Designing a minibinder against a Sulfurimonas copper-binding protein

The binder covers a surface made mostly of strands and loops on its target, a copper-binding protein from an unclassified Sulfurimonas. Nothing here is measured: all structures and effects on binding are computed predictions.

Target sequence: MAATGTVKSIAANHESLRIFHDPIPSLKWPAMNMEFIVKDHNLTHTLEVGDKVKFEFIPGESGNMIVKIGK

Starting binder, a helical protein of 85 residues: SELEQVRRVVESLIELMKDKNLRLAIILLREMVNNFSERYSRIFRRYLRLLRRMKRRGEYSDENYERVVKKLESFLSIVKKELAQ

Predicted complex (target, then binder):
């Protein structure tokens, strides 16, 4: 899934971040603050709170996993 | 406001259930339980348990989906009435 949003927080261990994402019409999800899991910590290395981002993720019952993210 | 966000989430849940996207509705509800005050978190947790039970029991008939949609529409009506005050 492709989405855009603003980084609200980054976990100290870089295993997750919270993004206030813009609406995702294909999922019927409104704009909201969500937690995203990061398995590849290189993806978040340059990110800061407040950054506007484009990202791709896999929705899942065990968590929403970031595949790709950038400014 | 919190009540406006509740309205938007419930509207999204209704659309997902009308499209029989049980998996995506469960994922949305799981995220919402931690995003609202206790009053609404308790309500969303109740819906989350309902949908997880529906999935666990394999209750995928049109009638089962419509029953959930009717419950959500009743809740949406209450939320909209409160917003209009």

On the target, strands present R18 and the stretch from M32 to E35. One target loop runs from K28 to A31, and another from P59 to N64. Below, target residues are always labelled as such, and all others belong to the binder. Each round makes substitutions in the template, meaning the best design so far.

Round 1. M17L and L24Q are made together. M17, in helix 1, has no lasting contact with the target, while L24, in helix 2, rests against target L27. The pair is expected to lower affinity and is dropped. No reliable bound arrangement emerges, so there are no new contacts to interpret, and neither substitution can be blamed alone.

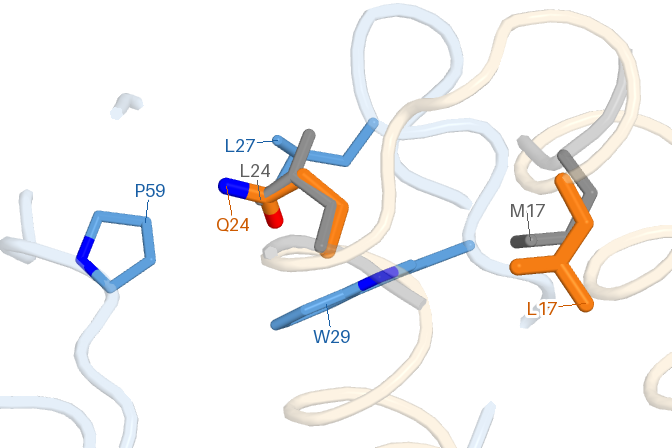
M17L and L24Q are shown with target L27, W29 and P59, with old side chains gray, new ones orange and target residues blue. Each close-up shows one of several predicted models, with close polar atoms joined by dashes; the text follows the consensus of the predictions, so the two can differ.

Round 2. L28I alters a helix 2 leucine lying against target W29 and M32. The mutant should bind about as the template does, and L28 stays. Isoleucine reaches the same partners, suggesting that this hydrophobic patch accepts either branching pattern.

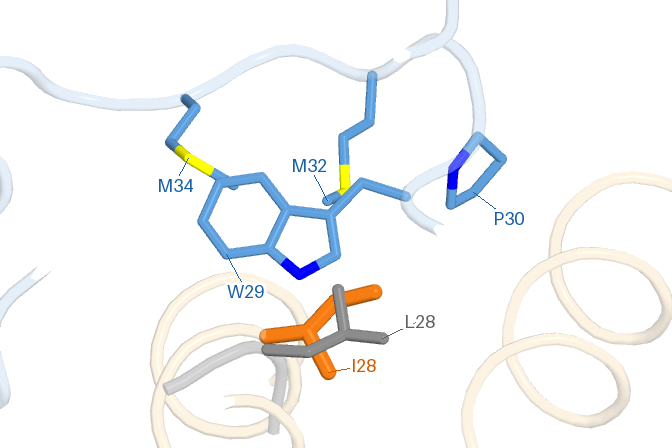
L28I is shown with target W29, P30, M32 and M34.

Round 3. E31G removes a helix 2 side chain that touches target M34 and hydrogen-bonds to target N64. Introduced into this binder, it is a predicted improvement for binding and enters the template. Glycine only grazes target R18, M34, E35 and N64. Elsewhere, R23 and N35 gain packing, while some contacts disappear, including the salt bridge from D19 to target K28. Glycine usually destabilizes helices, but here shedding an acidic side chain may let the surfaces fit more closely.

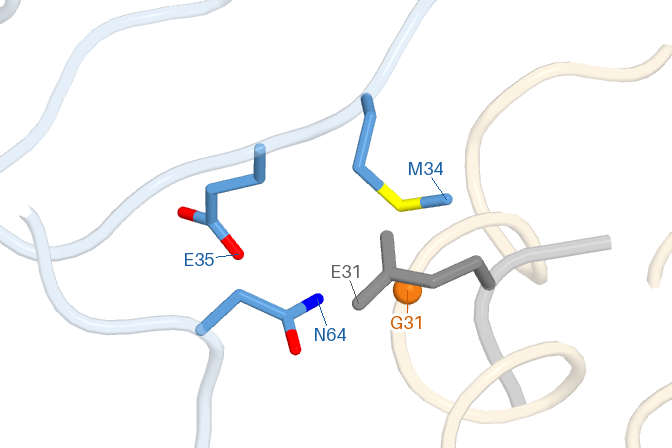
E31G is shown with target M34, E35 and N64.

Round 4. R8M replaces a helix 1 arginine that leans on target P30. With the template as the baseline, it leaves computed affinity about level and is not kept. Methionine also meets target P30, probably standing in for the nonpolar stem of arginine.

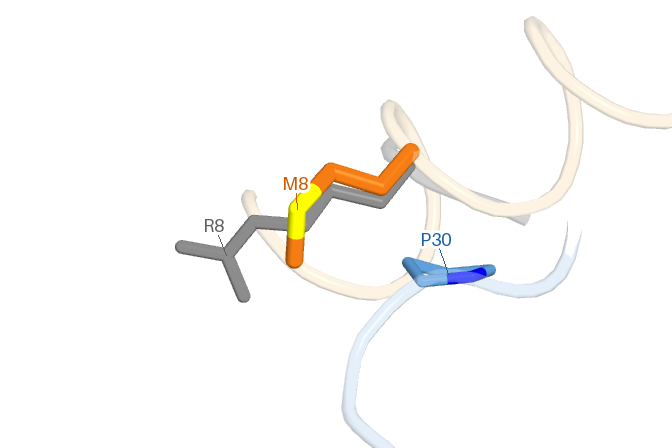
R8M is shown with target P30.

Round 5. L24Q and M32Q put glutamines into helix 2, where L24 touches target L27 and the binder's M32 touches the target's M32. Together they increase predicted affinity, and both are carried forward. Q24 only brushes target L27, while Q32 hydrogen-bonds to the backbone of target N33. G31 gains a backbone-to-backbone hydrogen bond with target E35, R8 bonds to the backbone of target A31, and R23 forms a salt bridge with target E61, though some other contacts lapse. Hydrogen bonding along the target strand may explain the gain, but neither substitution is tested alone.

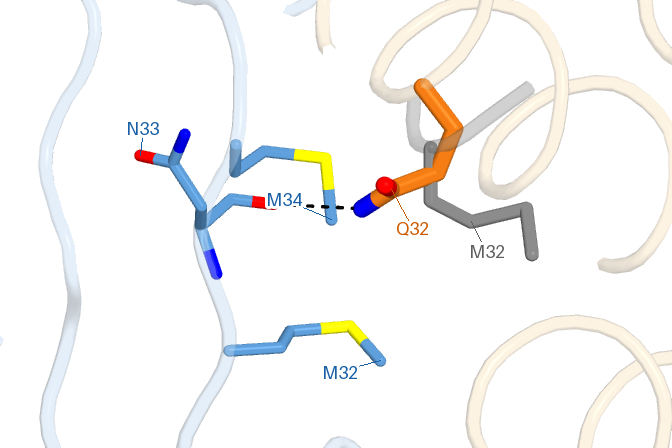
M32Q is shown with target M32, N33 and M34.

Round 6. G58K changes a loop glycine that makes no sustained target contact. It is expected to leave affinity essentially intact and is not adopted. Lysine finds no partner either, as fits a position away from the interface.

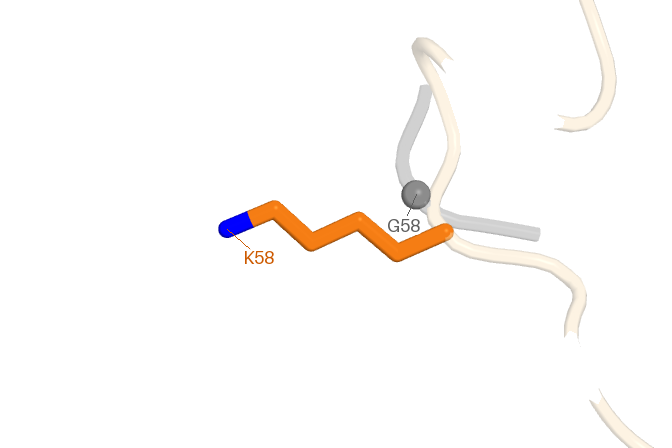
G58K is shown, with no target residue near enough to draw.

Round 7. Q32H replaces the glutamine bonded to the backbone of target N33. The mutant should bind far less avidly than the template, so Q32 stays. The model finds no convincing complex. Histidine can form hydrogen bonds, but its rigid ring may be unable to match the reach and angle of glutamine's amide.

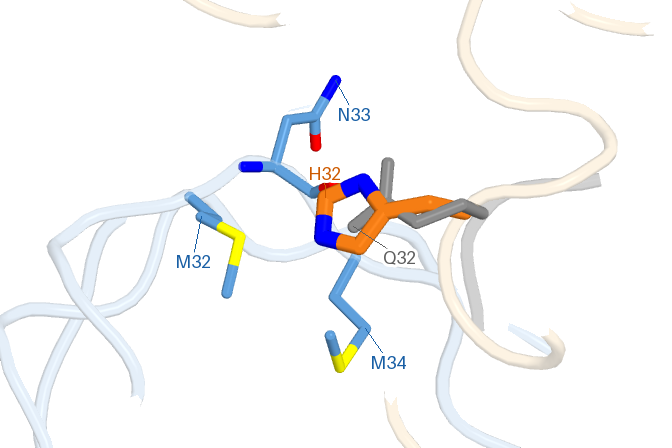
Q32H is shown with target M32, N33 and M34.

Round 8. N35R changes a loop asparagine that also bonds to the backbone of target N33. In the model it is a large setback for binding, and it is discarded. Arginine lies against target R18 and N33, bringing two positive charges close together, and R8, R23 and I27 each lose an interaction. Repulsion from target R18 is a likely cause.

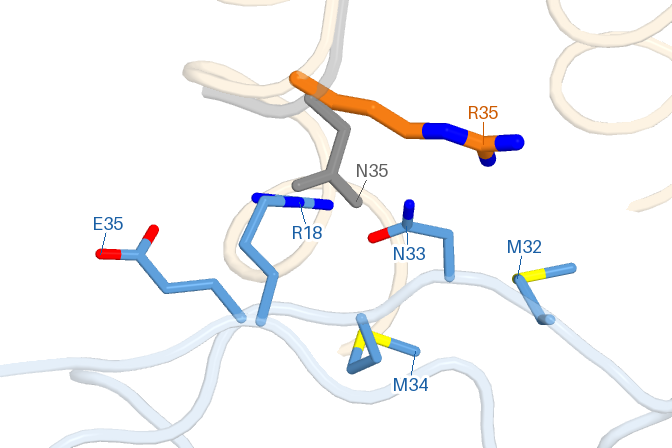
N35R is shown with target R18 and the target stretch M32 to E35.

Round 9. Q32R puts arginine in place of the glutamine that reaches the backbone of target N33. Relative to the template, it sharply lowers predicted affinity and is set aside. No dependable binding geometry results. A longer, charged side chain plausibly fits poorly so near the target strand.

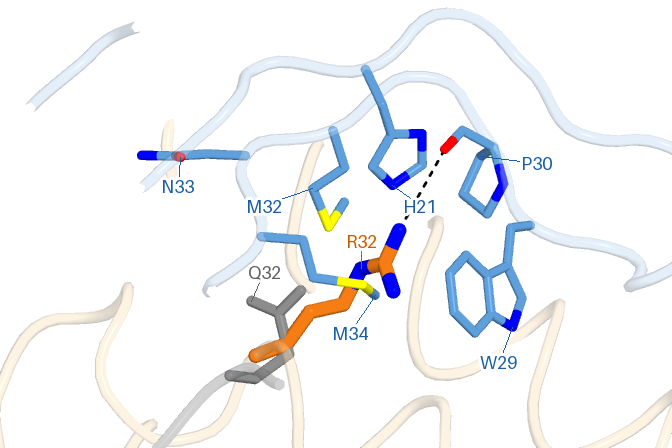
Q32R is shown with target H21, W29, P30, M32, N33 and M34.

Round 10. I26L alters a helix 2 isoleucine that sits against target E61. The change decreases modelled affinity, and I26 remains. Leucine still touches target E61 and N35 gains packing with target N33, but R52 loses its hydrogen bond to the backbone of target E61. The different branching may disturb how that target loop is held.

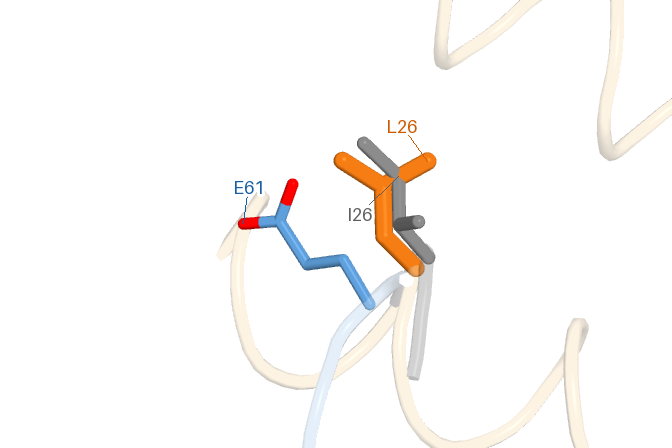
I26L is shown with target E61.

Round 11. S12V replaces a helix 1 serine that only skims target P30 and M32. It is expected to raise affinity greatly and joins the template. Valine settles against target P30, with no other contacts gained or lost. A small hydrophobic side chain probably suits the nonpolar proline ring better than a hydroxyl, which is costly to remove from water.

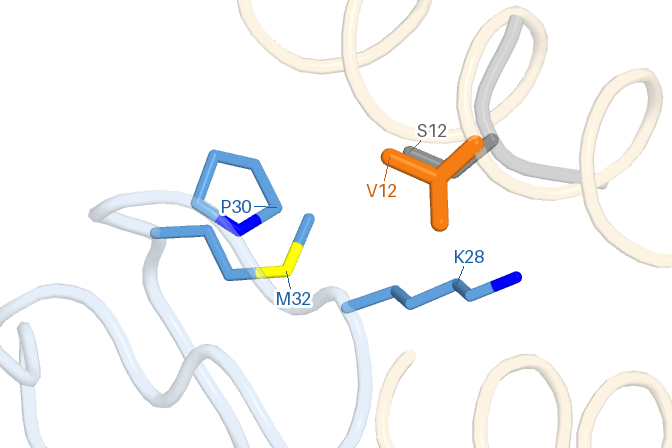
S12V is shown with target K28, P30 and M32.

Round 12. I26L and I27H change neighbours in helix 2, where I26 touches target E61 and I27 lies along target P59, G60 and E61. The double mutant should bind much less avidly than the template and is dropped. Both new residues keep those partners, the backbone of H27 bonds to target N64, and L28 reaches target W29. However, R23 loses its packing and salt bridge with target E61, which may contribute. Since I26L is unfavorable alone in round 10, histidine cannot take all the blame.

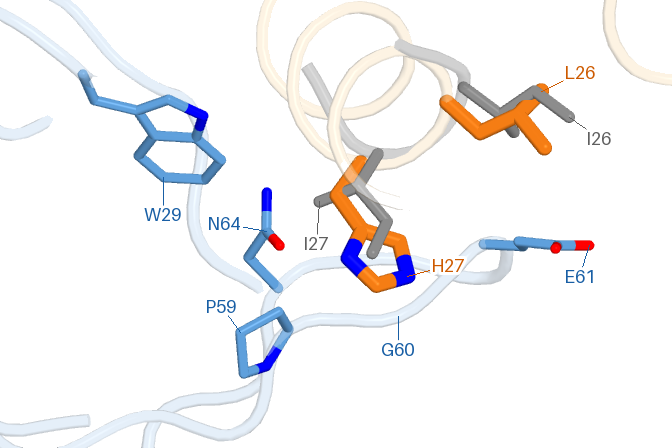
I26L and I27H are shown with target W29, P59, G60, E61 and N64.

Round 13. I27K changes only the isoleucine covering target P59, G60 and E61. It is a major predicted setback for binding, and I27 is retained. The binder can no longer be placed reliably on the target. Lysine would probably bring a partly buried charge to a spot suited to nonpolar packing, despite the acidic target E61 nearby.

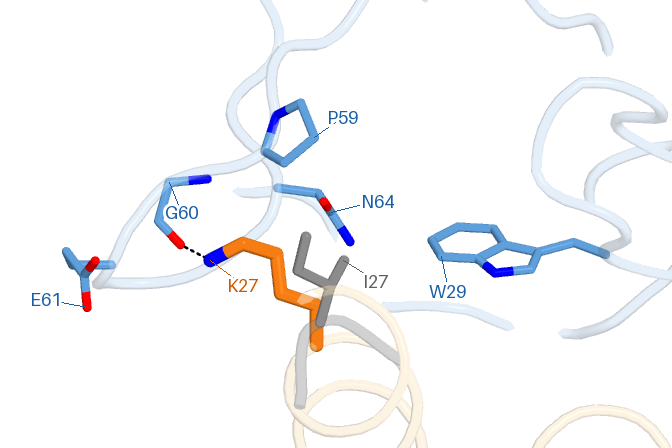
I27K is shown with target W29, P59, G60, E61 and N64.

Round 14. N35Q lengthens the asparagine, which now hydrogen-bonds to target R18 and the backbone of target N33. Computed affinity stays near the template's, and N35 is kept. Glutamine preserves the bond to target R18 and trades the backbone bond for packing against target R18, N33 and M34. Read beside round 8, this suggests that a neutral amide of either length suits the site.

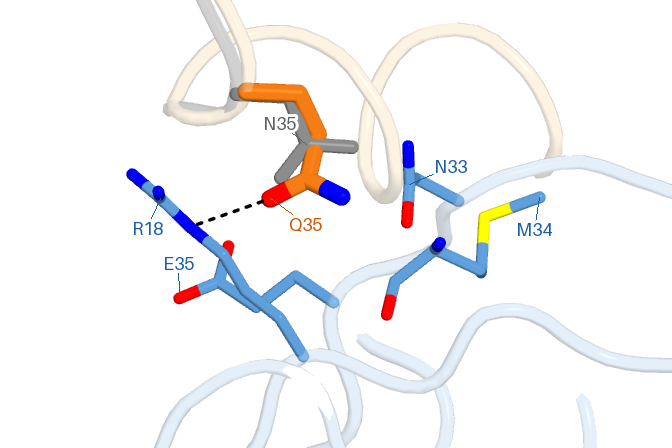
N35Q is shown with target R18, N33, M34 and E35.

Round 15. L83A shortens a helix 4 leucine with no persistent target contact. The change does not appreciably alter predicted affinity and is left behind. Alanine likewise stays clear of the target, which probably explains the result.

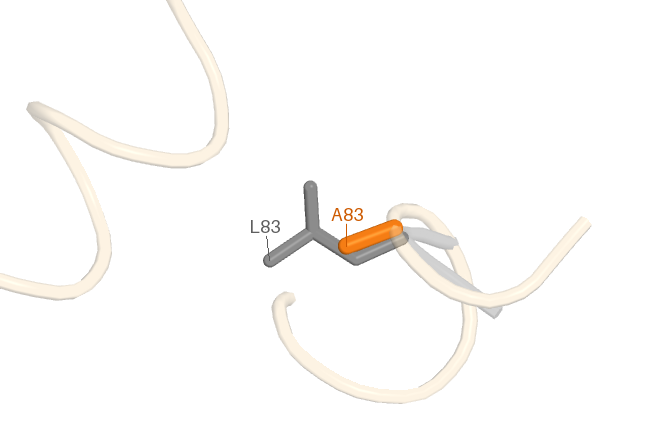
L83A is shown, with no target residue near enough to draw.

Round 16. N34E changes a loop asparagine that touches and hydrogen-bonds to target E35, while its backbone bonds to target R18. It is expected to lower affinity and is not kept. The backbone bond survives, but the contacts with target E35 vanish, as does the packing of R30 against target E61. The likely reason is that glutamate cannot donate a hydrogen bond to a carboxylate and would repel it instead.

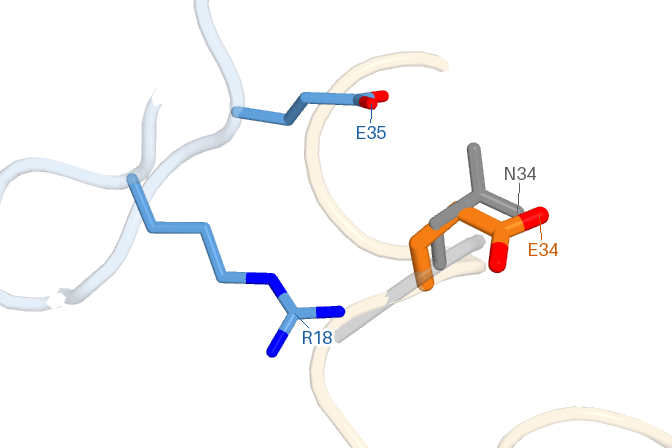
N34E is shown with target R18 and E35.

Round 17. G31D adds a side chain where the binder's backbone hydrogen-bonds to that of target E35. The mutant should bind far less avidly than the template, so glycine stays. Aspartate forms a salt bridge with target R18 and bonds to the backbone of target E35, but sits near that glutamate's negative charge. The binder shifts, gaining contacts through V12 and Q24 and losing others through R8 and D19. Together with round 3, this suggests crowding or repulsion that a new salt bridge cannot offset.

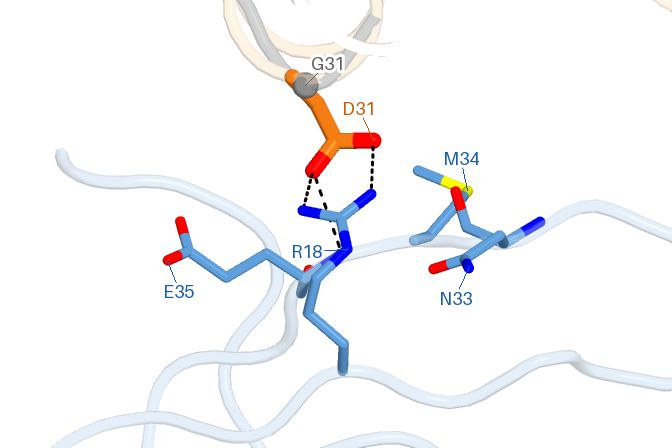
G31D is shown with target R18, N33, M34 and E35, the old binder laid onto the new pose.

Round 18. Q5I replaces a helix 1 glutamine in glancing contact with target F20, M32 and N33. It is a large computed setback for binding and is discarded. Isoleucine makes no lasting contact, R8 loses its hold on target A31 and M32, and R23 loses its salt bridge with target E61. The effect may be indirect, since position 5's own contacts do not explain it.

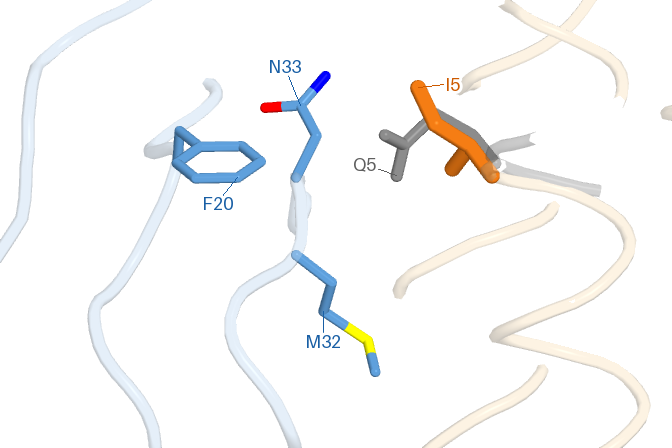
Q5I is shown with target F20, M32 and N33.

The best design overall is the template from round 11, carrying S12V, L24Q, E31G and M32Q. It is predicted to bind far better than the starting design, and its interface is modelled with confidence.

Final sequence: SELEQVRRVVEVLIELMKDKNLRQAIILLRGQVNNFSERYSRIFRRYLRLLRRMKRRGEYSDENYERVVKKLESFLSIVKKELAQ

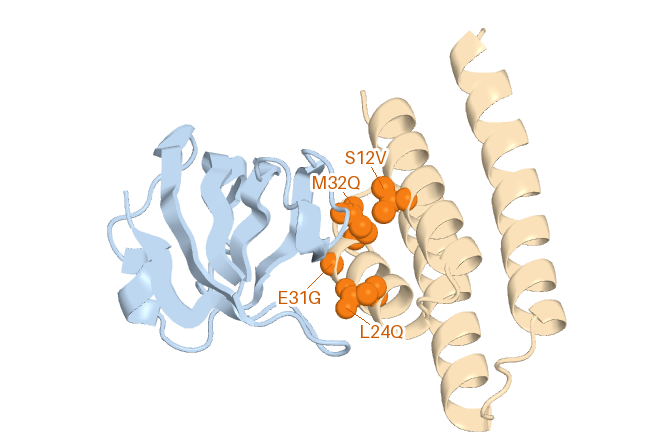
The final complex is shown with the target pale blue, the binder pale orange and side chains that differ from the start as orange spheres.

Against this target, the predictions favor a binder that meets the strands with hydrogen bonds and little bulk. That means glycine at 31, pairing with the backbone of target E35, and glutamine at 32, reaching the backbone of target N33. Asparagine at 34 suits target E35, and either asparagine or glutamine at 35 suits target R18.

Around these, the predictions favor hydrophobic side chains: valine at 12 against target P30, leucine or isoleucine at 28 against target M32, and isoleucines at 26 and 27 on the target's P59 to E61 segment. Salt bridges link D19 to target K28, R30 to target E35, and R23 and K55 to target E61, although no round tests these positions directly. Position 8 accepts arginine or methionine, and the substitutions at 58 and 83 matter little.

The predictions argue against acidic residues at 31 or 34, arginine at 35, histidine or arginine at 32, and lysine at 27. They also disfavor leucine at 26, alone or with histidine at 27, and isoleucine at 5, so even a conservative swap or a lightly engaged position deserves care.